# Design review: a nanobody against ribosomal protein bL21

The starting design was a 121-residue nanobody (VHH) modelled against a mostly β-strand surface of bL21, a protein of the bacterial large ribosomal subunit. Every structure and binding effect described here was computed, not measured.

Target sequence: MFAIIETGGKQYRVQEGWRFNVERLDAAAGSEFVLDKVLLVNNGGTIAVGSPYLDGGKVTCEVLAHGRDKKVVVFKKRRRKDSAVKRGHRQEFTTLKVKAISA

Starting design: DVQLVESGGGLVQAGGSLRLSCAASGFTSSDGFMYWGRQAPGKGREWVSGLDGSGTLTAYASSVKGRFTISRDNAKNTLYLQMNNLKPEDTALYYCARFDDIGFGEVKLYWGQGTQVTVSS

A model of the two together, with the target as the first chain:
Amino acid sequence: MFAIIETGGKQYRVQEGWRFNVERLDAAAGSEFVLDKVLLVNNGGTIAVGSPYLDGGKVTCEVLAHGRDKKVVVFKKRRRKDSAVKRGHRQEFTTLKVKAISA
Amino acid sequence: DVQLVESGGGLVQAGGSLRLSCAASGFTSSDGFMYWGRQAPGKGREWVSGLDGSGTLTAYASSVKGRFTISRDNAKNTLYLQMNNLKPEDTALYYCARFDDIGFGEVKLYWGQGTQVTVSS
């Protein structure tokens, strides 16, 4: 059984017990979060597809943590001034664990 | 570039048959979930039929079960929909769609332009 959900403008394939990172959510670590933008559910070969979202489709998750993507700093040794720039491009994320998929 | 191109639509009498094709190109994986949807005039998109990358899991909307058959030919990278015993309510623009795994749990949904099927009564 799996679902395709949408959050933060992106889509993810998820199954019960899976952990995955999404765009930062406004939810406390340790709390429950419900993803209600469900595009598709496959339940053992029975597929439901939304237009665009399934009515009543939800994926219940536990919020595990929040964080930021690691930034690889490109260091250019040939340039005196440019090598001092250390500002990274960071994307905040939330790690979720899928507890239940229902449609 | 990723591309899905549907073909095989047309005008057909009720009770007739058509076979739709969806040629896929530019995908780096063969295991994406693919499906057919349709949109009748003045209605939203409706699910029709889908299968996984292996072709083992197939599914059909109740309105088409027993009449339509989905298949894929991985050597030609082509998805098919055999439509038998067509009814006027099957008249719609038929879309091929694919979820492609792009890493880190993220998928991307692609669809084609569609091919028109018109069933006369």
């Amino acid at each position: 059984m799996f679902a395709i959900i949408e959050t933060g403008g992106k889509q993810y394939r998820v199954q019960e017990g899976w952990r995955f990172n999404v765009e930062r959510l406004d939810a406390a670590a340790g709390s429950e979060f419900v993803l209600d933008k469900v595009l598709l559910v496959n339940n053992g070969g029975t597929i439901a597809v939304g237009s665009p979202y399934l009515d009543g489709g939800k994926v219940t998750c536990e919020v595990l943590a929040h964080g930021r993507d690691k930034k690889v700093v490109v260091f250019k040794k040939r340039r005196r001034k440019d090598s001092a720039v250390k500002r990274g491009h960071r994307q905040e994320f939330t790690t979720l664990k899928v507890k239940a998929i229902s449609a | 570039d990723v591309q899905l191109v549907e073909s095989g639509g047309g005008l057909v009498q009720a009770g007739g048959s058509l076979r739709l094709s969806c040629a896929a190109s530019g995908f780096t994986s063969s295991d994406g979930f693919m499906y057919w949807g349709r949109q009748a005039p003045g209605k939203g998109r409706e699910w029709v039929s889908g299968l996984d990358g292996s072709g083992t899991l197939t599914a059909y909307a109740s309105s088409v079960k027993g009449r339509f058959t989905i298949s894929r030919d991985n050597a030609k990278n082509t998805l098919y929909l055999q439509m038998n015993n067509l009814k006027p309510e099957d008249t719609a623009l038929y879309y091929c769609a694919r979820f492609d795994d792009i890493g880190f749990g993220e998928v991307k949904l692609y669809w084609g332009q569609g091919t028109q099927v018109t069933v006369s009564s």

Residues are numbered sequentially along each chain, not by an antibody scheme.

The binder's CDR3 lay along a target strand, with backbone hydrogen bonds from Gly105 to target Arg13 and from Val107 to target Gln11. Val107 also rested against target Ile4, Gln11 and Tyr12, and Glu106 against target Lys10 and Tyr12.

Aromatic binder residues covered a hydrophobic patch on the target: Phe99 met Ile4 and Leu40, Phe33 met Leu40 and Ile47, Tyr35 met Val49, and framework Trp47 met Ile47 and Val49. Ala59 of CDR2 also touched target Ile47, and framework Arg45 made a backbone hydrogen bond to target Ser51.

## Candidate 1: Phe99→Val

Phe99→Val, in CDR3, was predicted to be very helpful. Valine kept the contact with target Ile4 and gave up Leu40, while binder Arg45 settled against target Ser51. A gain from a smaller side chain suggests that the ring had been crowding this part of the interface. This candidate became the running best.

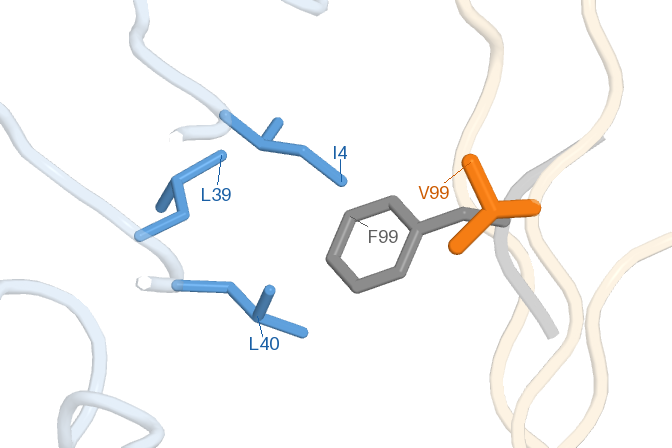
Phe99→Val beside target Ile4, Leu39 and Leu40, with the old side chain in gray, the new one in orange and target residues in blue. Here and below, any dashes link polar atoms that lie close in one sampled model; only those that persist from model to model count as bonds in the text.

## Candidate 2: Phe33→Arg/Glu106→Thr

Together, Phe33→Arg/Glu106→Thr were predicted to be very harmful. In the running best, Phe33 of CDR1 only grazed target Ile47, and Glu106 lay against target Lys10 and Tyr12. The variant could not be placed reliably on the target. A charge beside the hydrophobic patch may have been costly, as may the loss of an acid near Lys10, but the effects could not be separated.

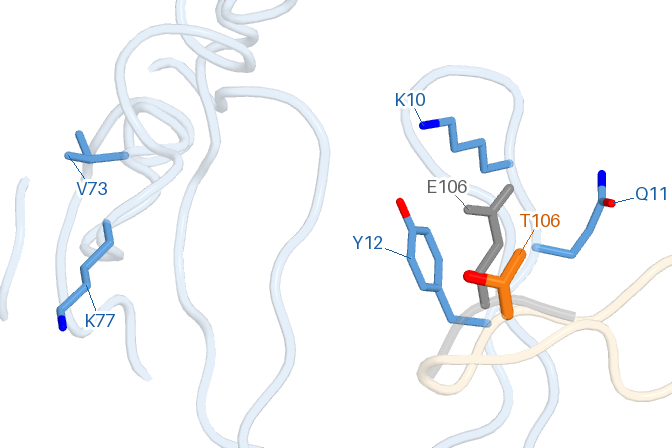
Glu106→Thr with target Lys10, Gln11, Tyr12, Val73 and Lys77.

## Candidate 3: Val99→Leu/Val107→Ala

The CDR3 pair Val99→Leu/Val107→Ala was predicted to do great harm. Val99 had touched target Ile4, while Val107 had leaned on target Gln11 and Tyr12 and bonded to the Gln11 backbone. No dependable binding geometry emerged for the variant. Leucine may have crowded one site while alanine left a gap at the other.

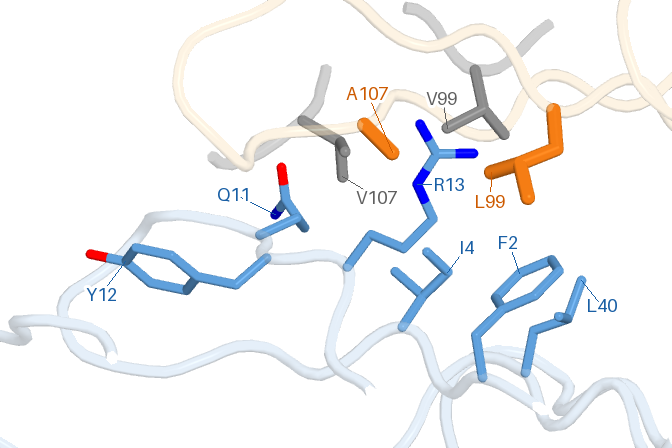
Val99→Leu and Val107→Ala among target Phe2, Ile4, Gln11, Tyr12, Arg13 and Leu40.

## Candidate 4: Tyr35→Met/Gly105→Tyr

Tyr35→Met/Gly105→Tyr was predicted to be helpful. In CDR1, methionine met target Leu40 and Val49, as tyrosine had in the running best. In CDR3, Tyr105 kept the backbone bond to target Arg13 and added a ring against target Trp18 and Phe20. Covering these aromatics is a plausible source of the gain, although neither substitution was tested alone.

Elsewhere, binder Arg45 shifted its packing from target Ser51 to Val49, and Val107 regained target Ile4. Binder Leu109 traded its packing against target Ile4 and Gln11 for a backbone hydrogen bond to Gln11. Both substitutions were carried forward.

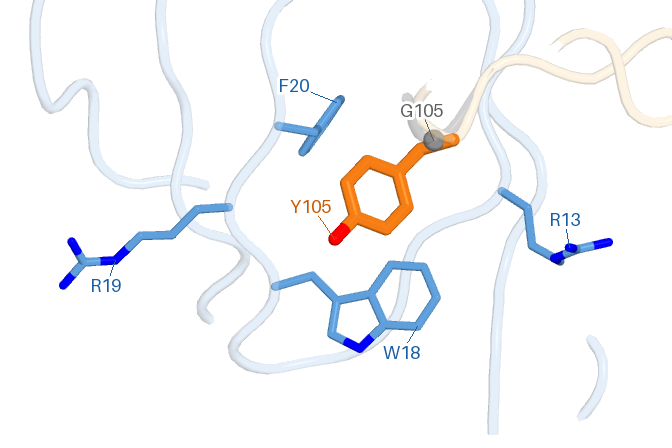
Gly105→Tyr with target Arg13, Trp18, Arg19 and Phe20.

## Candidate 5: Glu106→Tyr/Leu109→Phe

The prediction for Glu106→Tyr/Leu109→Phe, both in CDR3, was strongly harmful. Tyr106 stayed against target Tyr12 but lost Lys10. Phe109 kept the bond to target Gln11 and reached Ile4, Leu39 and Leu40, while binder Arg45 slid from target Val49 to Ser51. The added hydrophobic contact did not rescue the pair, perhaps because the ring displaced the binder or because Lys10 lost an acidic neighbour.

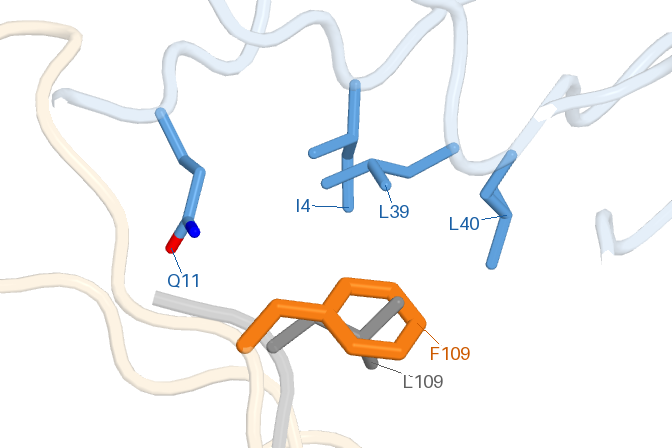
Leu109→Phe with target Ile4, Gln11, Leu39 and Leu40.

## Candidate 6: Tyr105→Gly/Glu106→Gly

Tyr105→Gly/Glu106→Gly was predicted to be very harmful. The backbone bond to target Arg13 disappeared, along with the packing against Trp18, Phe20 and Lys10. Gly105 merely brushed target Tyr12 and Arg13, and Gly106 brushed Gln11 and Tyr12. Consecutive glycines offer no side chains and much flexibility, which probably loosened CDR3 from the strand.

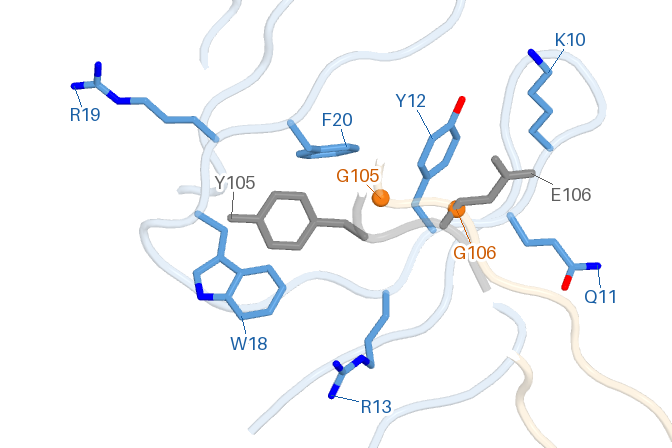
Tyr105→Gly and Glu106→Gly beside target Lys10 to Arg13 and Trp18 to Phe20.

## Candidate 7: Leu109→Ile

On its own, Leu109→Ile was predicted to be harmful. Isoleucine lay against target Ile4, Gln11 and Leu39 but lacked leucine's backbone bond to Gln11, and binder Arg45 lost its contact with target Val49. Isoleucine branches closer to the backbone, and that shape may have suited this stretch of CDR3 less well.

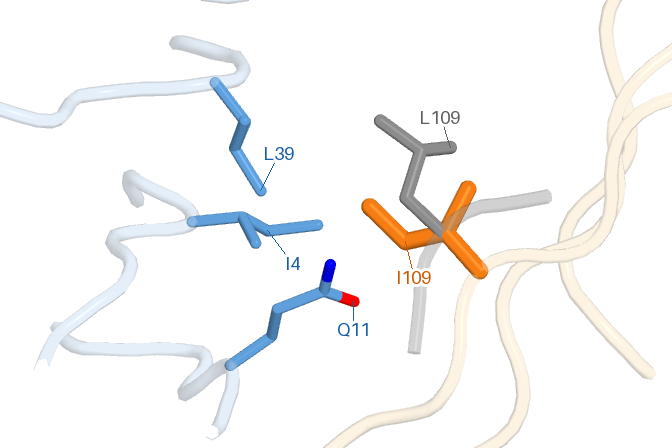
Leu109→Ile with target Ile4, Gln11 and Leu39.

## Candidate 8: Leu109→Asn

A strongly harmful effect was predicted for Leu109→Asn. Leucine had made the backbone bond to target Gln11, but the variant's placement was too uncertain for contacts to be read. Asparagine is of similar size and offers the same backbone groups, so its polarity near target Ile4 and Leu39 was the likelier problem.

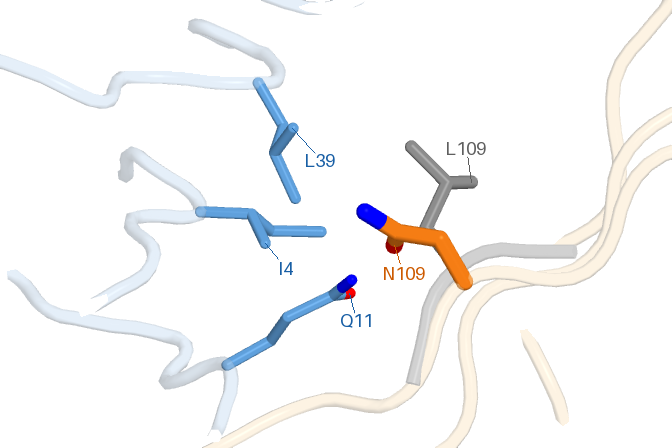
Leu109→Asn laid onto the running best's pose, with target Ile4, Gln11 and Leu39.

## Candidate 9: Met35→Ile/Lys108→Tyr

Met35→Ile/Lys108→Tyr was predicted to be very harmful. Ile35 kept target Val49 but no longer reached Leu40. In CDR3, Tyr108 pressed against target Gln11, which lysine had only skimmed. Binder Phe33 picked up target Phe2, and Arg45 moved from target Val49 to Ser51. Either the shorter reach at 35 or the ring at 108 could have been responsible.

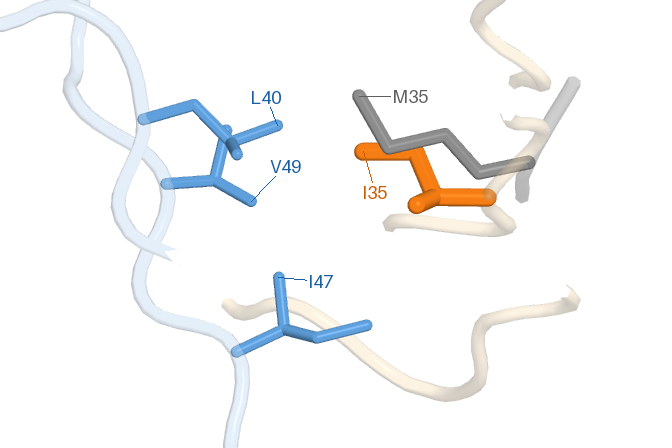
Met35→Ile with target Leu40, Ile47 and Val49.

## Candidate 10: Val107→Ser/Leu109→Ser

Introducing Val107→Ser/Leu109→Ser was predicted to be severely harmful. Val107 had been nestled among target Ile4, Gln11, Tyr12 and Arg13, and both binder residues had made backbone bonds to Gln11. The variant gave no trustworthy complex. Small polar side chains probably removed the hydrophobic cover that helped hold this segment in place.

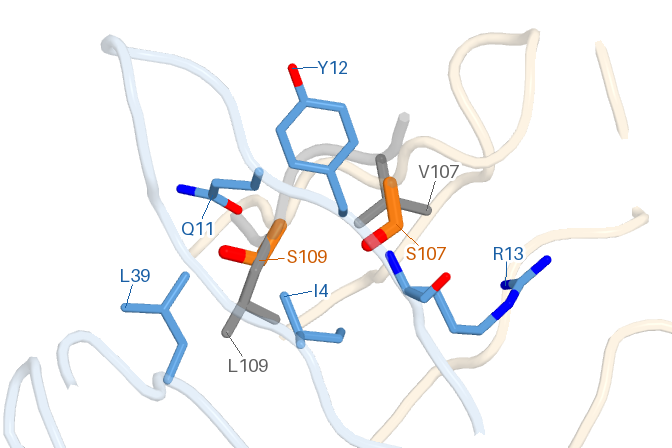
Val107→Ser and Leu109→Ser laid onto the running best's pose, with target Ile4, Gln11, Tyr12, Arg13 and Leu39.

## Candidate 11: Phe104→Leu/Leu109→Ile

Phe104→Leu/Leu109→Ile came out as very harmful in the prediction. Position 104 of CDR3 had no consistent target contact before or after. Ile109 touched target Ile4 and Leu39 and this time retained the bond to Gln11, so isoleucine did not necessarily break it. The pair fared worse than Leu109→Ile alone, which the contacts did not explain. Phe104 may have supported the loop's own shape.

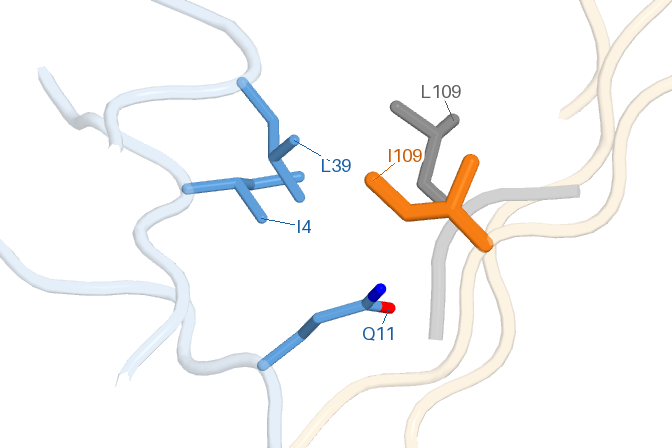
Leu109→Ile beside target Ile4, Gln11 and Leu39.

## Candidate 12: Val107→Leu

The single substitution Val107→Leu was predicted to be very harmful. Valine had fitted against target Ile4 and Gln11 to Arg13 while pairing with the Gln11 backbone, whereas the leucine variant found no reliable position. As both side chains are hydrophobic, the site appeared to depend on valine's compact, β-branched shape, which also favors strand geometry.

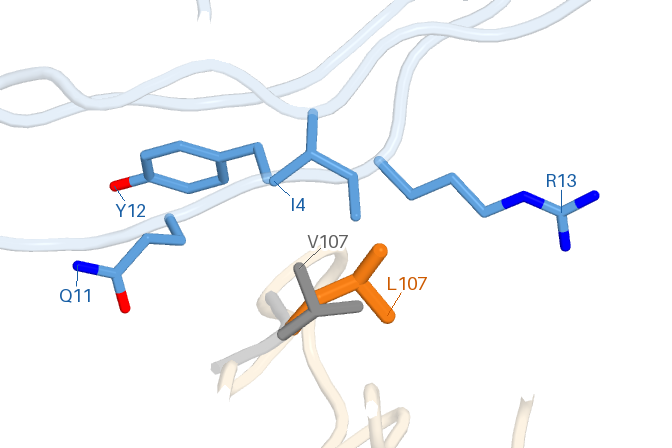
Val107→Leu with target Ile4, Gln11, Tyr12 and Arg13.

## Candidate 13: Tyr105→Leu/Glu106→Leu

Tyr105→Leu/Glu106→Leu was predicted to be harmful. Leu105 preserved the backbone bond to target Arg13 and the contacts with Trp18 and Phe20, and Leu106 still met target Lys10 and Tyr12. Apart from binder Arg45 leaving target Val49, the contacts offered little explanation. The difference may have been chemical, since leucine supplies neither an aromatic ring nor a charge to complement lysine.

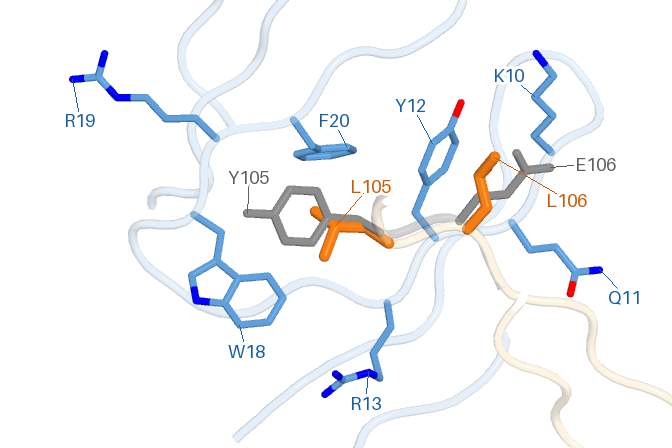
Tyr105→Leu and Glu106→Leu beside target Lys10 to Arg13 and Trp18 to Phe20.

## Candidate 14: Asp101→Lys/Lys108→Thr

A helpful effect was predicted for Asp101→Lys/Lys108→Thr. Both CDR3 positions were peripheral. Asp101 had grazed target Arg13 and Lys101 held no lasting contact, while Thr108 touched target Gln11 as lightly as lysine had. Binder Tyr105, however, gained a hydrogen bond to the backbone of target Arg19. The benefit may have come indirectly through the loop's shape, and could not be assigned to either substitution. Both entered the running best.

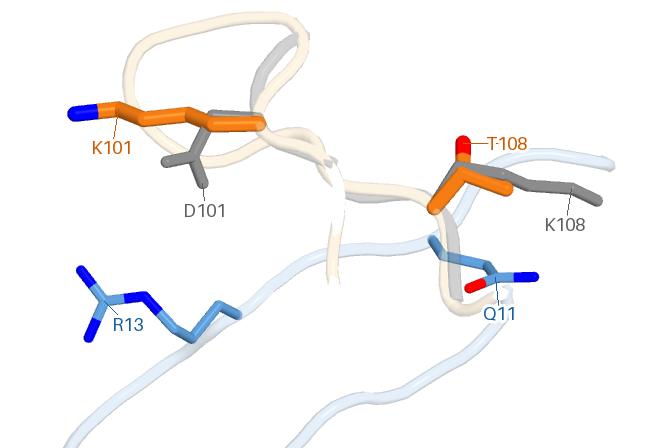
Asp101→Lys and Lys108→Thr with target Gln11 and Arg13.

## Candidate 15: Met35→Tyr/Tyr105→Pro

Met35→Tyr/Tyr105→Pro was predicted to be strongly harmful. Tyr35 kept target Leu40 and Val49. Pro105 lay against target Tyr12, Trp18 and Phe20 and retained the backbone bond to Arg13, but the bond to Arg19 was gone. Binder Arg45 and framework Trp111 both lost target Val49. The missing tyrosine at 105, proline's rigidity or extra bulk at 35 might each have contributed.

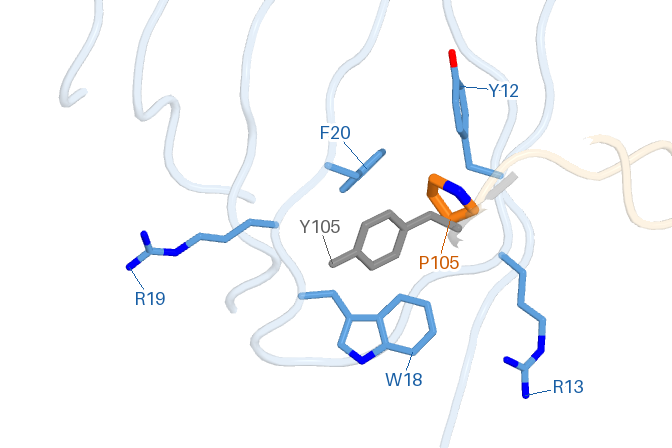
Tyr105→Pro with target Tyr12, Arg13, Trp18, Arg19 and Phe20.

## Candidate 16: Val99→Tyr/Tyr105→Ala

Combining Val99→Tyr/Tyr105→Ala was predicted to be very harmful. Tyr99 extended beyond target Ile4 to Phe2 and Arg13, hydrogen bonding to the latter. Ala105 touched target Tyr12, Trp18 and Phe20 and kept the Arg13 backbone bond, but lost the bond to Arg19. Binder Met35 left target Val49, while Arg45 gained target Ser51 and Leu109 gained target Leu39. The new contacts may have reflected a binder pushed aside by bulk at 99, though the loss of the ring at 105 could equally have mattered.

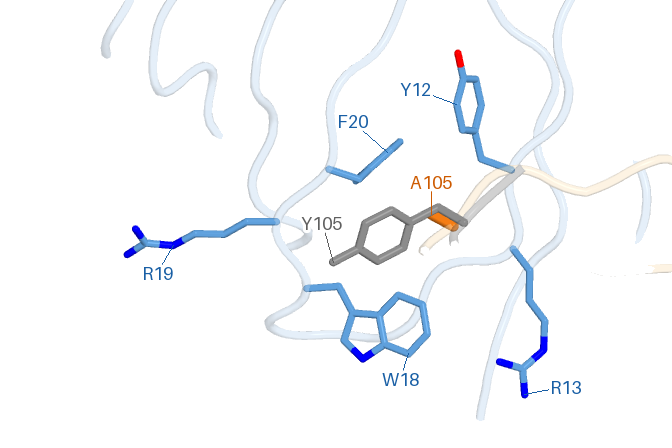
Tyr105→Ala with target Tyr12, Arg13, Trp18, Arg19 and Phe20.

## Candidate 17: Val99→Met

Val99→Met alone was predicted to be very harmful. Methionine kept target Ile4 and stretched to Arg13, which lost its contact with binder Val107 and now sat near the like charge of binder Lys101. Binder Leu109 gained target Ile4 and Leu39. As with phenylalanine, a side chain larger than valine seemed to fit poorly here, and charge repulsion may have added to the cost.

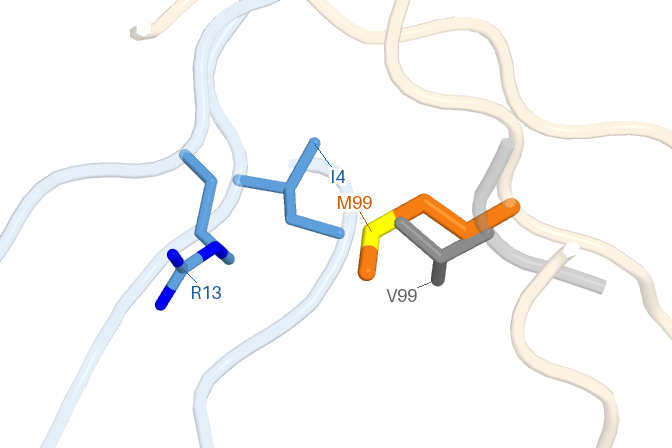
Val99→Met with target Ile4 and Arg13.

## The resulting design

Candidate 14 was the best overall. It carried Tyr35→Met/Phe99→Val/Asp101→Lys/Gly105→Tyr/Lys108→Thr, was predicted to be far better than the starting design, and had a confidently modelled interface.

Final sequence: DVQLVESGGGLVQAGGSLRLSCAASGFTSSDGFMMWGRQAPGKGREWVSGLDGSGTLTAYASSVKGRFTISRDNAKNTLYLQMNNLKPEDTALYYCARVDKIGFYEVTLYWGQGTQVTVSS

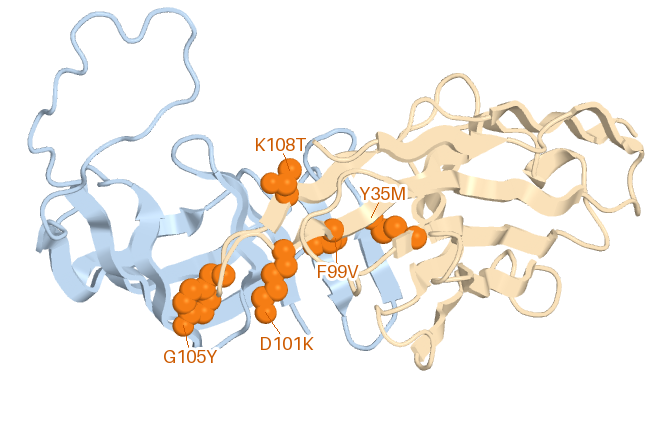
The final complex, with the target in pale blue, the binder in pale orange and the side chains that differ from the start as orange spheres.

## What this target wants from a binder

The predictions favored a CDR3 held along target Gln11 to Arg13 by backbone hydrogen bonds from binder positions 105, 107 and 109. Single substitutions gave the clearest preferences: valine over phenylalanine or methionine at 99, beside target Ile4; valine over leucine at 107; and leucine over isoleucine or asparagine at 109.

Paired substitutions gave less certain support for tyrosine at 105, covering target Trp18 and Phe20 and bonding to Arg19, and for glutamate at 106, beside target Lys10 and Tyr12. The same caution applied to keeping Lys101, Phe104 and Thr108. The target's Leu40, Ile47 and Val49 patch was covered by hydrophobic binder residues Phe33, Met35, Trp47 and Trp111, with Arg45 alongside.

The predictions disfavored extra bulk at 99 or 107, small polar residues in place of Val107 and Leu109, and consecutive glycines at 105 and 106. Several poorer candidates gained contacts, so side chains that fitted without disturbing their neighbours appeared to count for more than those that reached further.